Mutations in an antibody Fv designed against primosomal replication protein N

Target, primosomal replication protein N from Ectothiorhodospiraceae (residues unprefixed): MSDGQTSNRVIFTGVLVDRVSLRESPAGIPIARFALDHQSAQSEAGVPRSQMLRVGVRAAGKALCQGLDRLPAGTPLEVRGYLARSDQREDYKLILCAKRITRLDTTEESHQE

Starting Fv (heavy chain H:, light chain L:, each numbered sequentially): VH: QVQLVQSGAEVKKPGSSVKVSCKASGGTFSIYMISWVRQAPGQGLEWMGWIIGSSGTANYAQKFQGRVIITADESSNTAYMELNSLKSEDTAVYYCAKISFFIPRGGRPNTVAVMAIWGQGTMVTVSS VL: DIVLTQTPLSLPVSLGDQASISCRSSQSLSESNIFISFHWYLQKPGQSPKLLIYKTSNRASGVPDRFSGSGSGTDFTLKISRVEAEDLGVYFCSQHLIFGSTTFGAGTKLELK

All structures and outcomes here reflect how a structure prediction model sees the interface, and none is a laboratory measurement.

1. The first mutant combines H:Y32K and H:T111E. H:Tyr32 has no lasting target contact, while H:Thr111 rests against Gly74 and hydrogen-bonds to its backbone. The mutant is predicted to bind more weakly, so the starting Fv remains the working design. The pose shifts: H:Lys32 reaches Leu104 and the Arg103 backbone, and H:Glu111 lies beside Asp105. Charge repulsion and loss of the Gly74 bond are plausible costs, though neither mutation is tested alone.

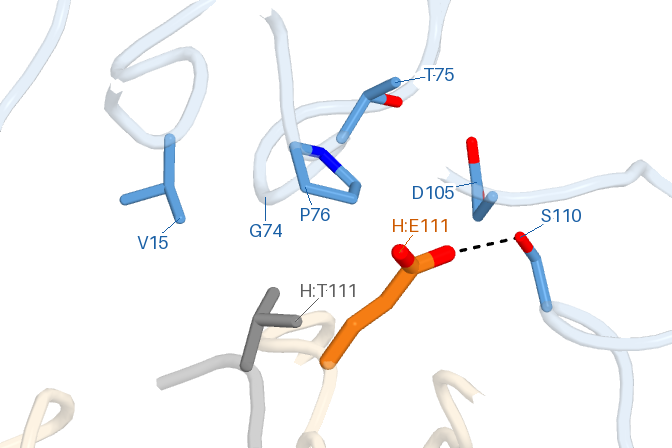
H:T111E, with the old side chain gray, the new one orange, and target residues including Gly74 and Asp105 blue. In every panel, a dashed line is a polar contact in that particular model; the discussion ignores those that don't recur across predictions.

2. L:F35L replaces a CDR-L1 ring that lies against Asp37, His38 and Gln39. The modelled interaction is about as strong as before, and the mutation is not kept. Leucine meets Val15, His38 and Gln39, suggesting that a smaller hydrophobic side chain can also cover this patch.

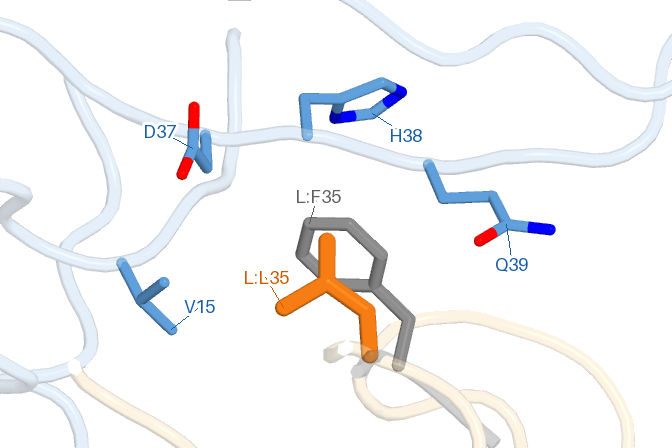
L:F35L with target Val15, Asp37, His38 and Gln39.

3. H:T57N alters a hydrogen-bond partner of Glu78, and H:F101Y alters a CDR-H3 ring seated on Pro76 and Leu104. Predicted binding hardly changes, and the working design stands. H:Asn57 touches Ile11 instead of Glu78. H:Tyr101 keeps the ring's contacts, adds Thr106 and forms backbone hydrogen bonds with Asp105 and Thr107, while L:Phe99 loses Leu104. Gains and losses may cancel.

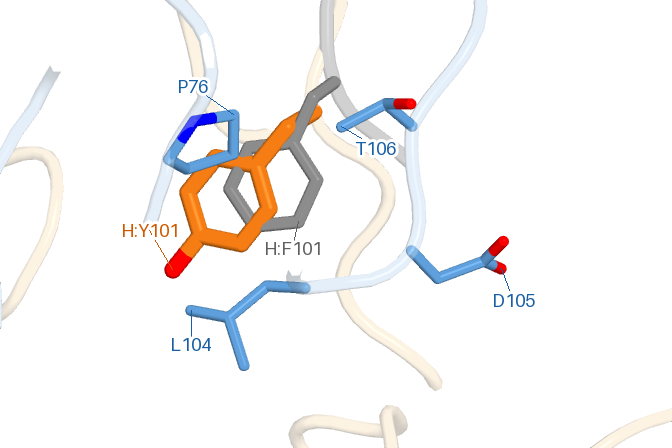
H:F101Y with target Pro76, Leu104, Asp105 and Thr106.

4. H:G107I and L:I98K change peripheral residues: H:Gly107 grazes Ala73 and Gly74, and L:Ile98 grazes Val15. The modelled interaction gets weaker, and both are dropped. H:Ile107 finds no stable partner and L:Lys98 still only brushes Val15. Elsewhere, H:Ile31 gains Arg103 and L:Phe99 loses Leu104. These contacts explain little, although replacing a flexible glycine could strain CDR-H3.

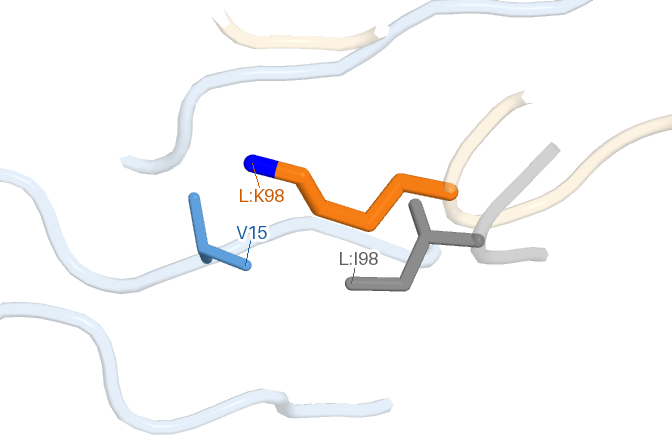
L:I98K with target Val15.

5. H:S55N is paired with H:F102A. H:Ser55 in CDR-H2 hydrogen-bonds to Glu78, whereas H:Phe102 has no consistent contact. This mutant is predicted to bind more weakly and is set aside. H:Asn55 preserves the Glu78 bond, H:Ala102 skims Glu109, and Leu104 gains H:Ile31 but loses L:Phe99. The larger amide may fit less well, or the missing ring may have supported CDR-H3.

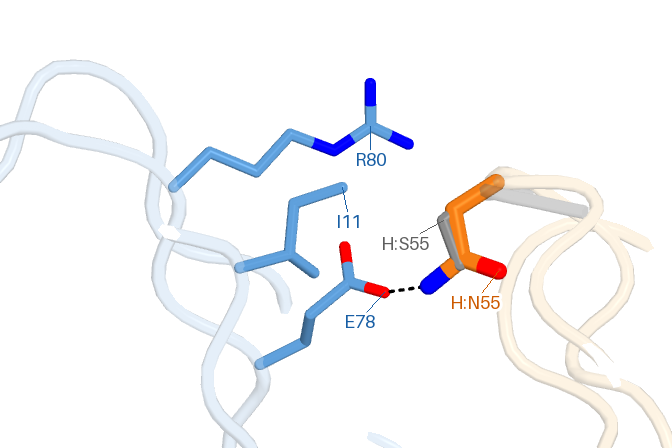
H:S55N with target Ile11, Glu78 and Arg80, the old binder superimposed on the new pose.

6. L:N33L makes a CDR-L1 residue hydrophobic where it only brushes Gln39 and Met52. Binding is predicted to stay about the same, so the asparagine remains. The leucine makes no persistent contact, which suggests that this position contributes little.

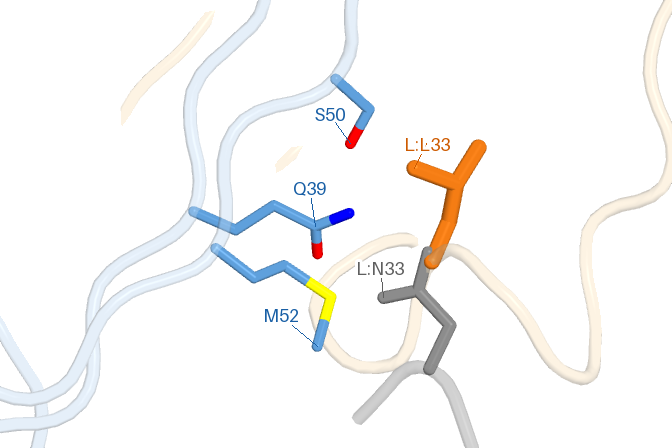
L:N33L with target Gln39, Ser50 and Met52.

7. H:I103V and H:P104K alter neighbors in CDR-H3. H:Ile103 sits against Gly74 and Pro76, and H:Pro104 has no regular partner. The mutant is predicted to bind more tightly and becomes the working design. H:Val103 contacts Pro72, Gly74, Thr106 and Glu108, and its backbone hydrogen-bonds to those of Thr107 and Glu109. H:Lys104 only grazes Glu109, while H:Ile31 gains Leu104. Valine suits extended strands and proline tends to interrupt them, so the pair probably helps the loop align with the target's strand. Their separate contributions are unknown.

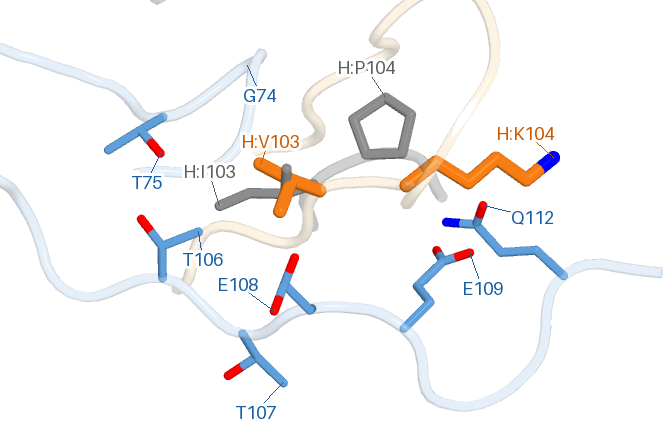
H:I103V and H:P104K with target Gly74 and Thr106 through Glu109.

8. H:S55W puts a bulky indole in place of the small hydroxyl that bonds to Glu78. The modelled interaction gets much weaker, and serine is retained. H:Trp55 leans on Arg80 without bonding to Glu78, H:Thr57 also loses its Glu78 bond, and L:Phe99 trades Leu104 for Val15. Tryptophan is probably too large for this polar site and deprives the carboxylate of its partners.

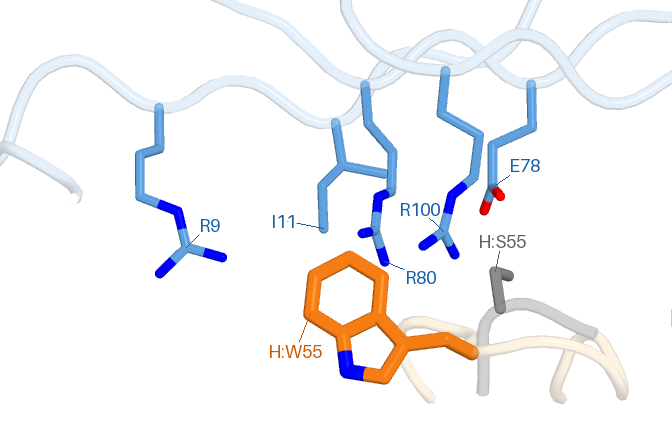
H:S55W with target Ile11, Glu78, Arg80 and Arg100.

9. H:R108K exchanges basic residues at a CDR-H3 position with no sustained target contact. Predicted affinity is essentially unchanged, and arginine stays. Lysine does not engage the target either, as might be expected of a conservative change outside the contact surface.

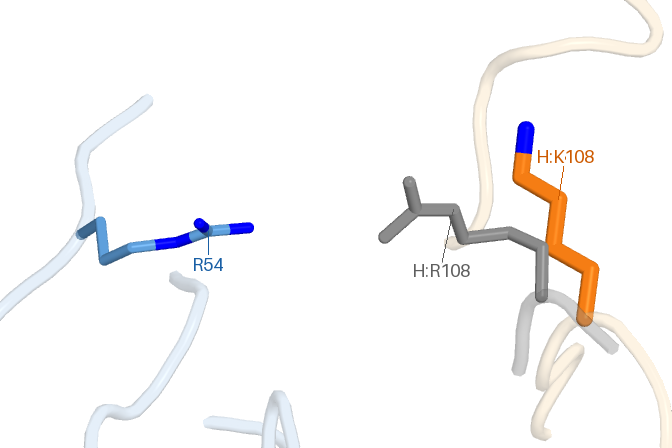
H:R108K with target Arg54.

10. H:I31T accompanies H:I52L. H:Ile31 in CDR-H1 touches Leu104 and Asp105, bonding backbone to backbone with the latter, and H:Ile52 in CDR-H2 touches Glu78 and Leu104. The modelled interaction gets stronger, and both mutations enter the working design. The new residues keep the same partners. Nearby, H:Ser54 gains a hydrogen bond to Glu78 and contact with Thr102, while H:Thr57 loses its Glu78 bond. A subtle resettling of CDR-H2 may account for the gain, which cannot be assigned to either mutation.

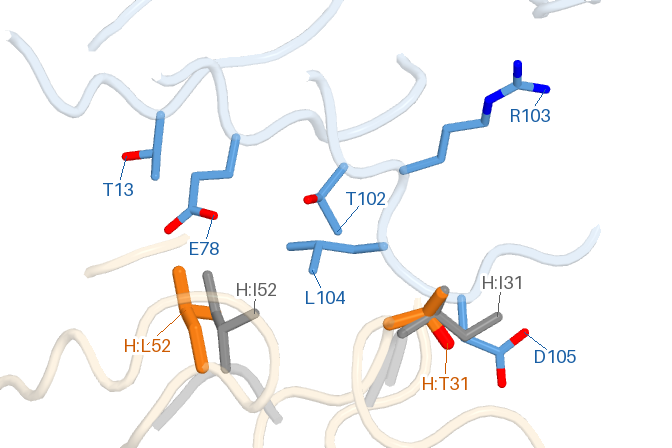
H:I31T and H:I52L with target Glu78, Thr102, Leu104 and Asp105.

11. L:F99Y adds a hydroxyl to the CDR-L3 ring that covers Thr13, Gly14, Pro76 and Leu104. Predicted binding holds level, so phenylalanine is kept. Tyrosine retains those contacts and hydrogen-bonds to the Leu77 backbone. Among other shifts, H:Thr57 replaces H:Ser54 at Glu78 and H:Lys98 loses packing against Asp105. The new bond may merely repay the cost of burying a polar group.

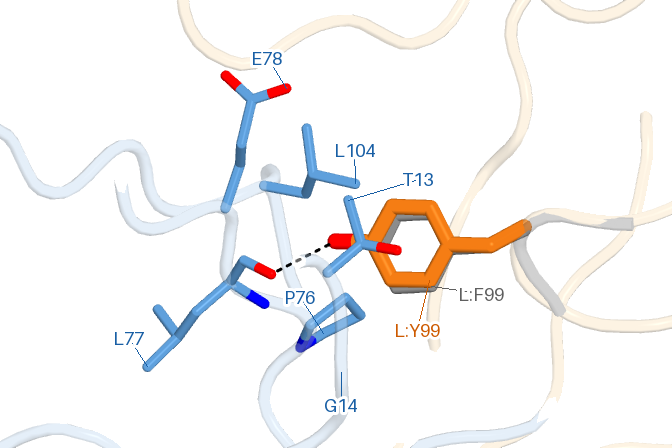
L:F99Y with target Thr13, Gly14, Pro76, Leu77 and Leu104.

12. H:S100Q lengthens a CDR-H3 residue that has no stable contact with the target. This mutant is predicted to bind more tightly and takes over as the working design. H:Gln100 lies against Asp105 and hydrogen-bonds to its backbone and to Thr107. The adjacent H:Phe101 gains a backbone bond to Asp105. Glutamine apparently spans a gap that serine cannot, securing the loop along the target.

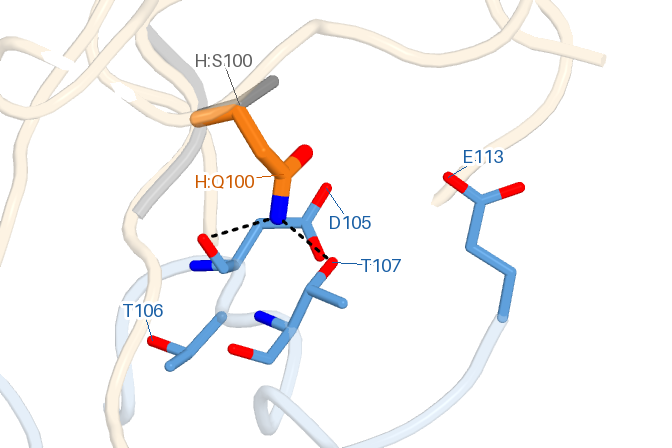
H:S100Q with target Asp105, Thr106 and Thr107.

13. H:L52I restores the original residue where leucine contacts Glu78 and Leu104. The modelled interaction is little changed, and leucine stays. Isoleucine touches the same residues, H:Ser54 moves its hydrogen bond to Thr102, and H:Thr57 regains Glu78. Either isomer seems to fit, hinting that H:I31T mattered more in mutant 10, although the background now differs.

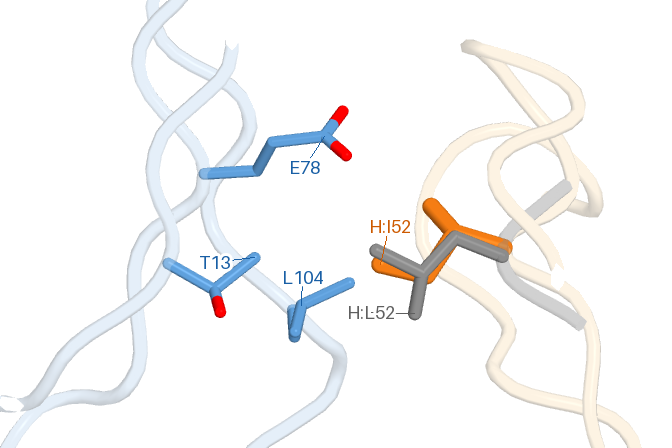
H:L52I with target Thr13, Glu78 and Leu104.

14. H:M33V is combined with H:L52I. H:Met33 lacks a consistent contact, while H:Leu52 meets Glu78 and Leu104. Predicted binding is similar to that of the working design, and neither mutation is adopted. H:Val33 picks up Leu104 as H:Ile52 gives it up, and H:Thr57 again replaces H:Ser54 at Glu78. Contact appears to be redistributed without net benefit.

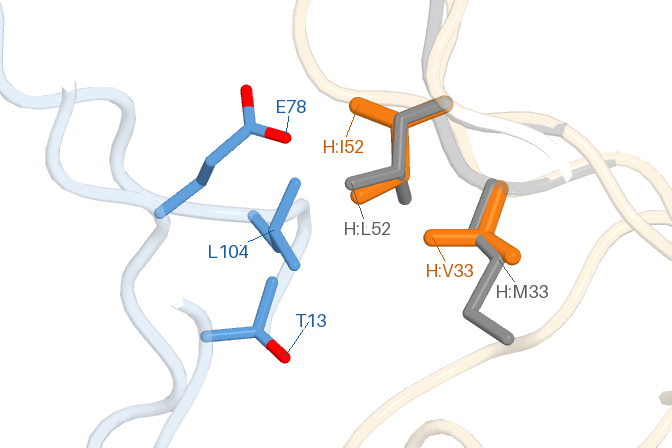
H:M33V and H:L52I with target Thr13, Glu78 and Leu104.

The best design overall is mutant 12, carrying H:I31T, H:I52L, H:S100Q, H:I103V and H:P104K. It is predicted to bind far more tightly than the starting Fv, and its interface is modelled with confidence.

Final sequence: VH: QVQLVQSGAEVKKPGSSVKVSCKASGGTFSTYMISWVRQAPGQGLEWMGWILGSSGTANYAQKFQGRVIITADESSNTAYMELNSLKSEDTAVYYCAKIQFFVKRGGRPNTVAVMAIWGQGTMVTVSS VL: DIVLTQTPLSLPVSLGDQASISCRSSQSLSESNIFISFHWYLQKPGQSPKLLIYKTSNRASGVPDRFSGSGSGTDFTLKISRVEAEDLGVYFCSQHLIFGSTTFGAGTKLELK

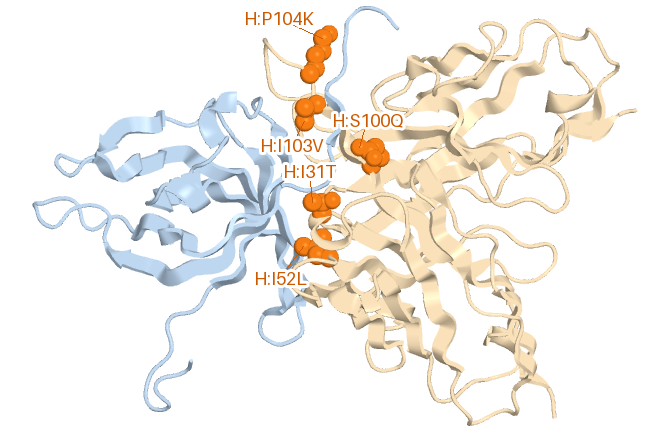
The final complex, with the target pale blue, the binder pale orange and side chains that differ from the start as orange spheres.

Against this target, the predictions favor a CDR-H3 that pairs like a strand with Asp105 through Glu109, using the backbones of H:Phe101 and H:Val103. They favor a long polar side chain at H:100, an aromatic ring at H:101, and valine at H:103 together with lysine in place of proline at H:104. In the final model, H:Lys98 and H:Arg105 form salt bridges with Asp105 and Glu108, although neither position is varied and H:Arg105 also lies near the like-charged Arg19.

Around Pro76 and Leu104, the preferred designs place phenylalanine or tyrosine at L:99, leucine or isoleucine at H:52, and threonine at H:31. A hydrophobic residue at L:35 covers His38 and Gln39. Small hydroxyl residues serve the polar sites, with H:Ser55 and either H:Ser54 or H:Thr57 at Glu78, and H:Thr111 at the Gly74 backbone.

The predictions argue most clearly against bulk at H:55. Less certainly, because the mutations come in pairs, they disfavor an acidic H:111 with H:Y32K, H:G107I with L:I98K, and H:S55N with H:F102A.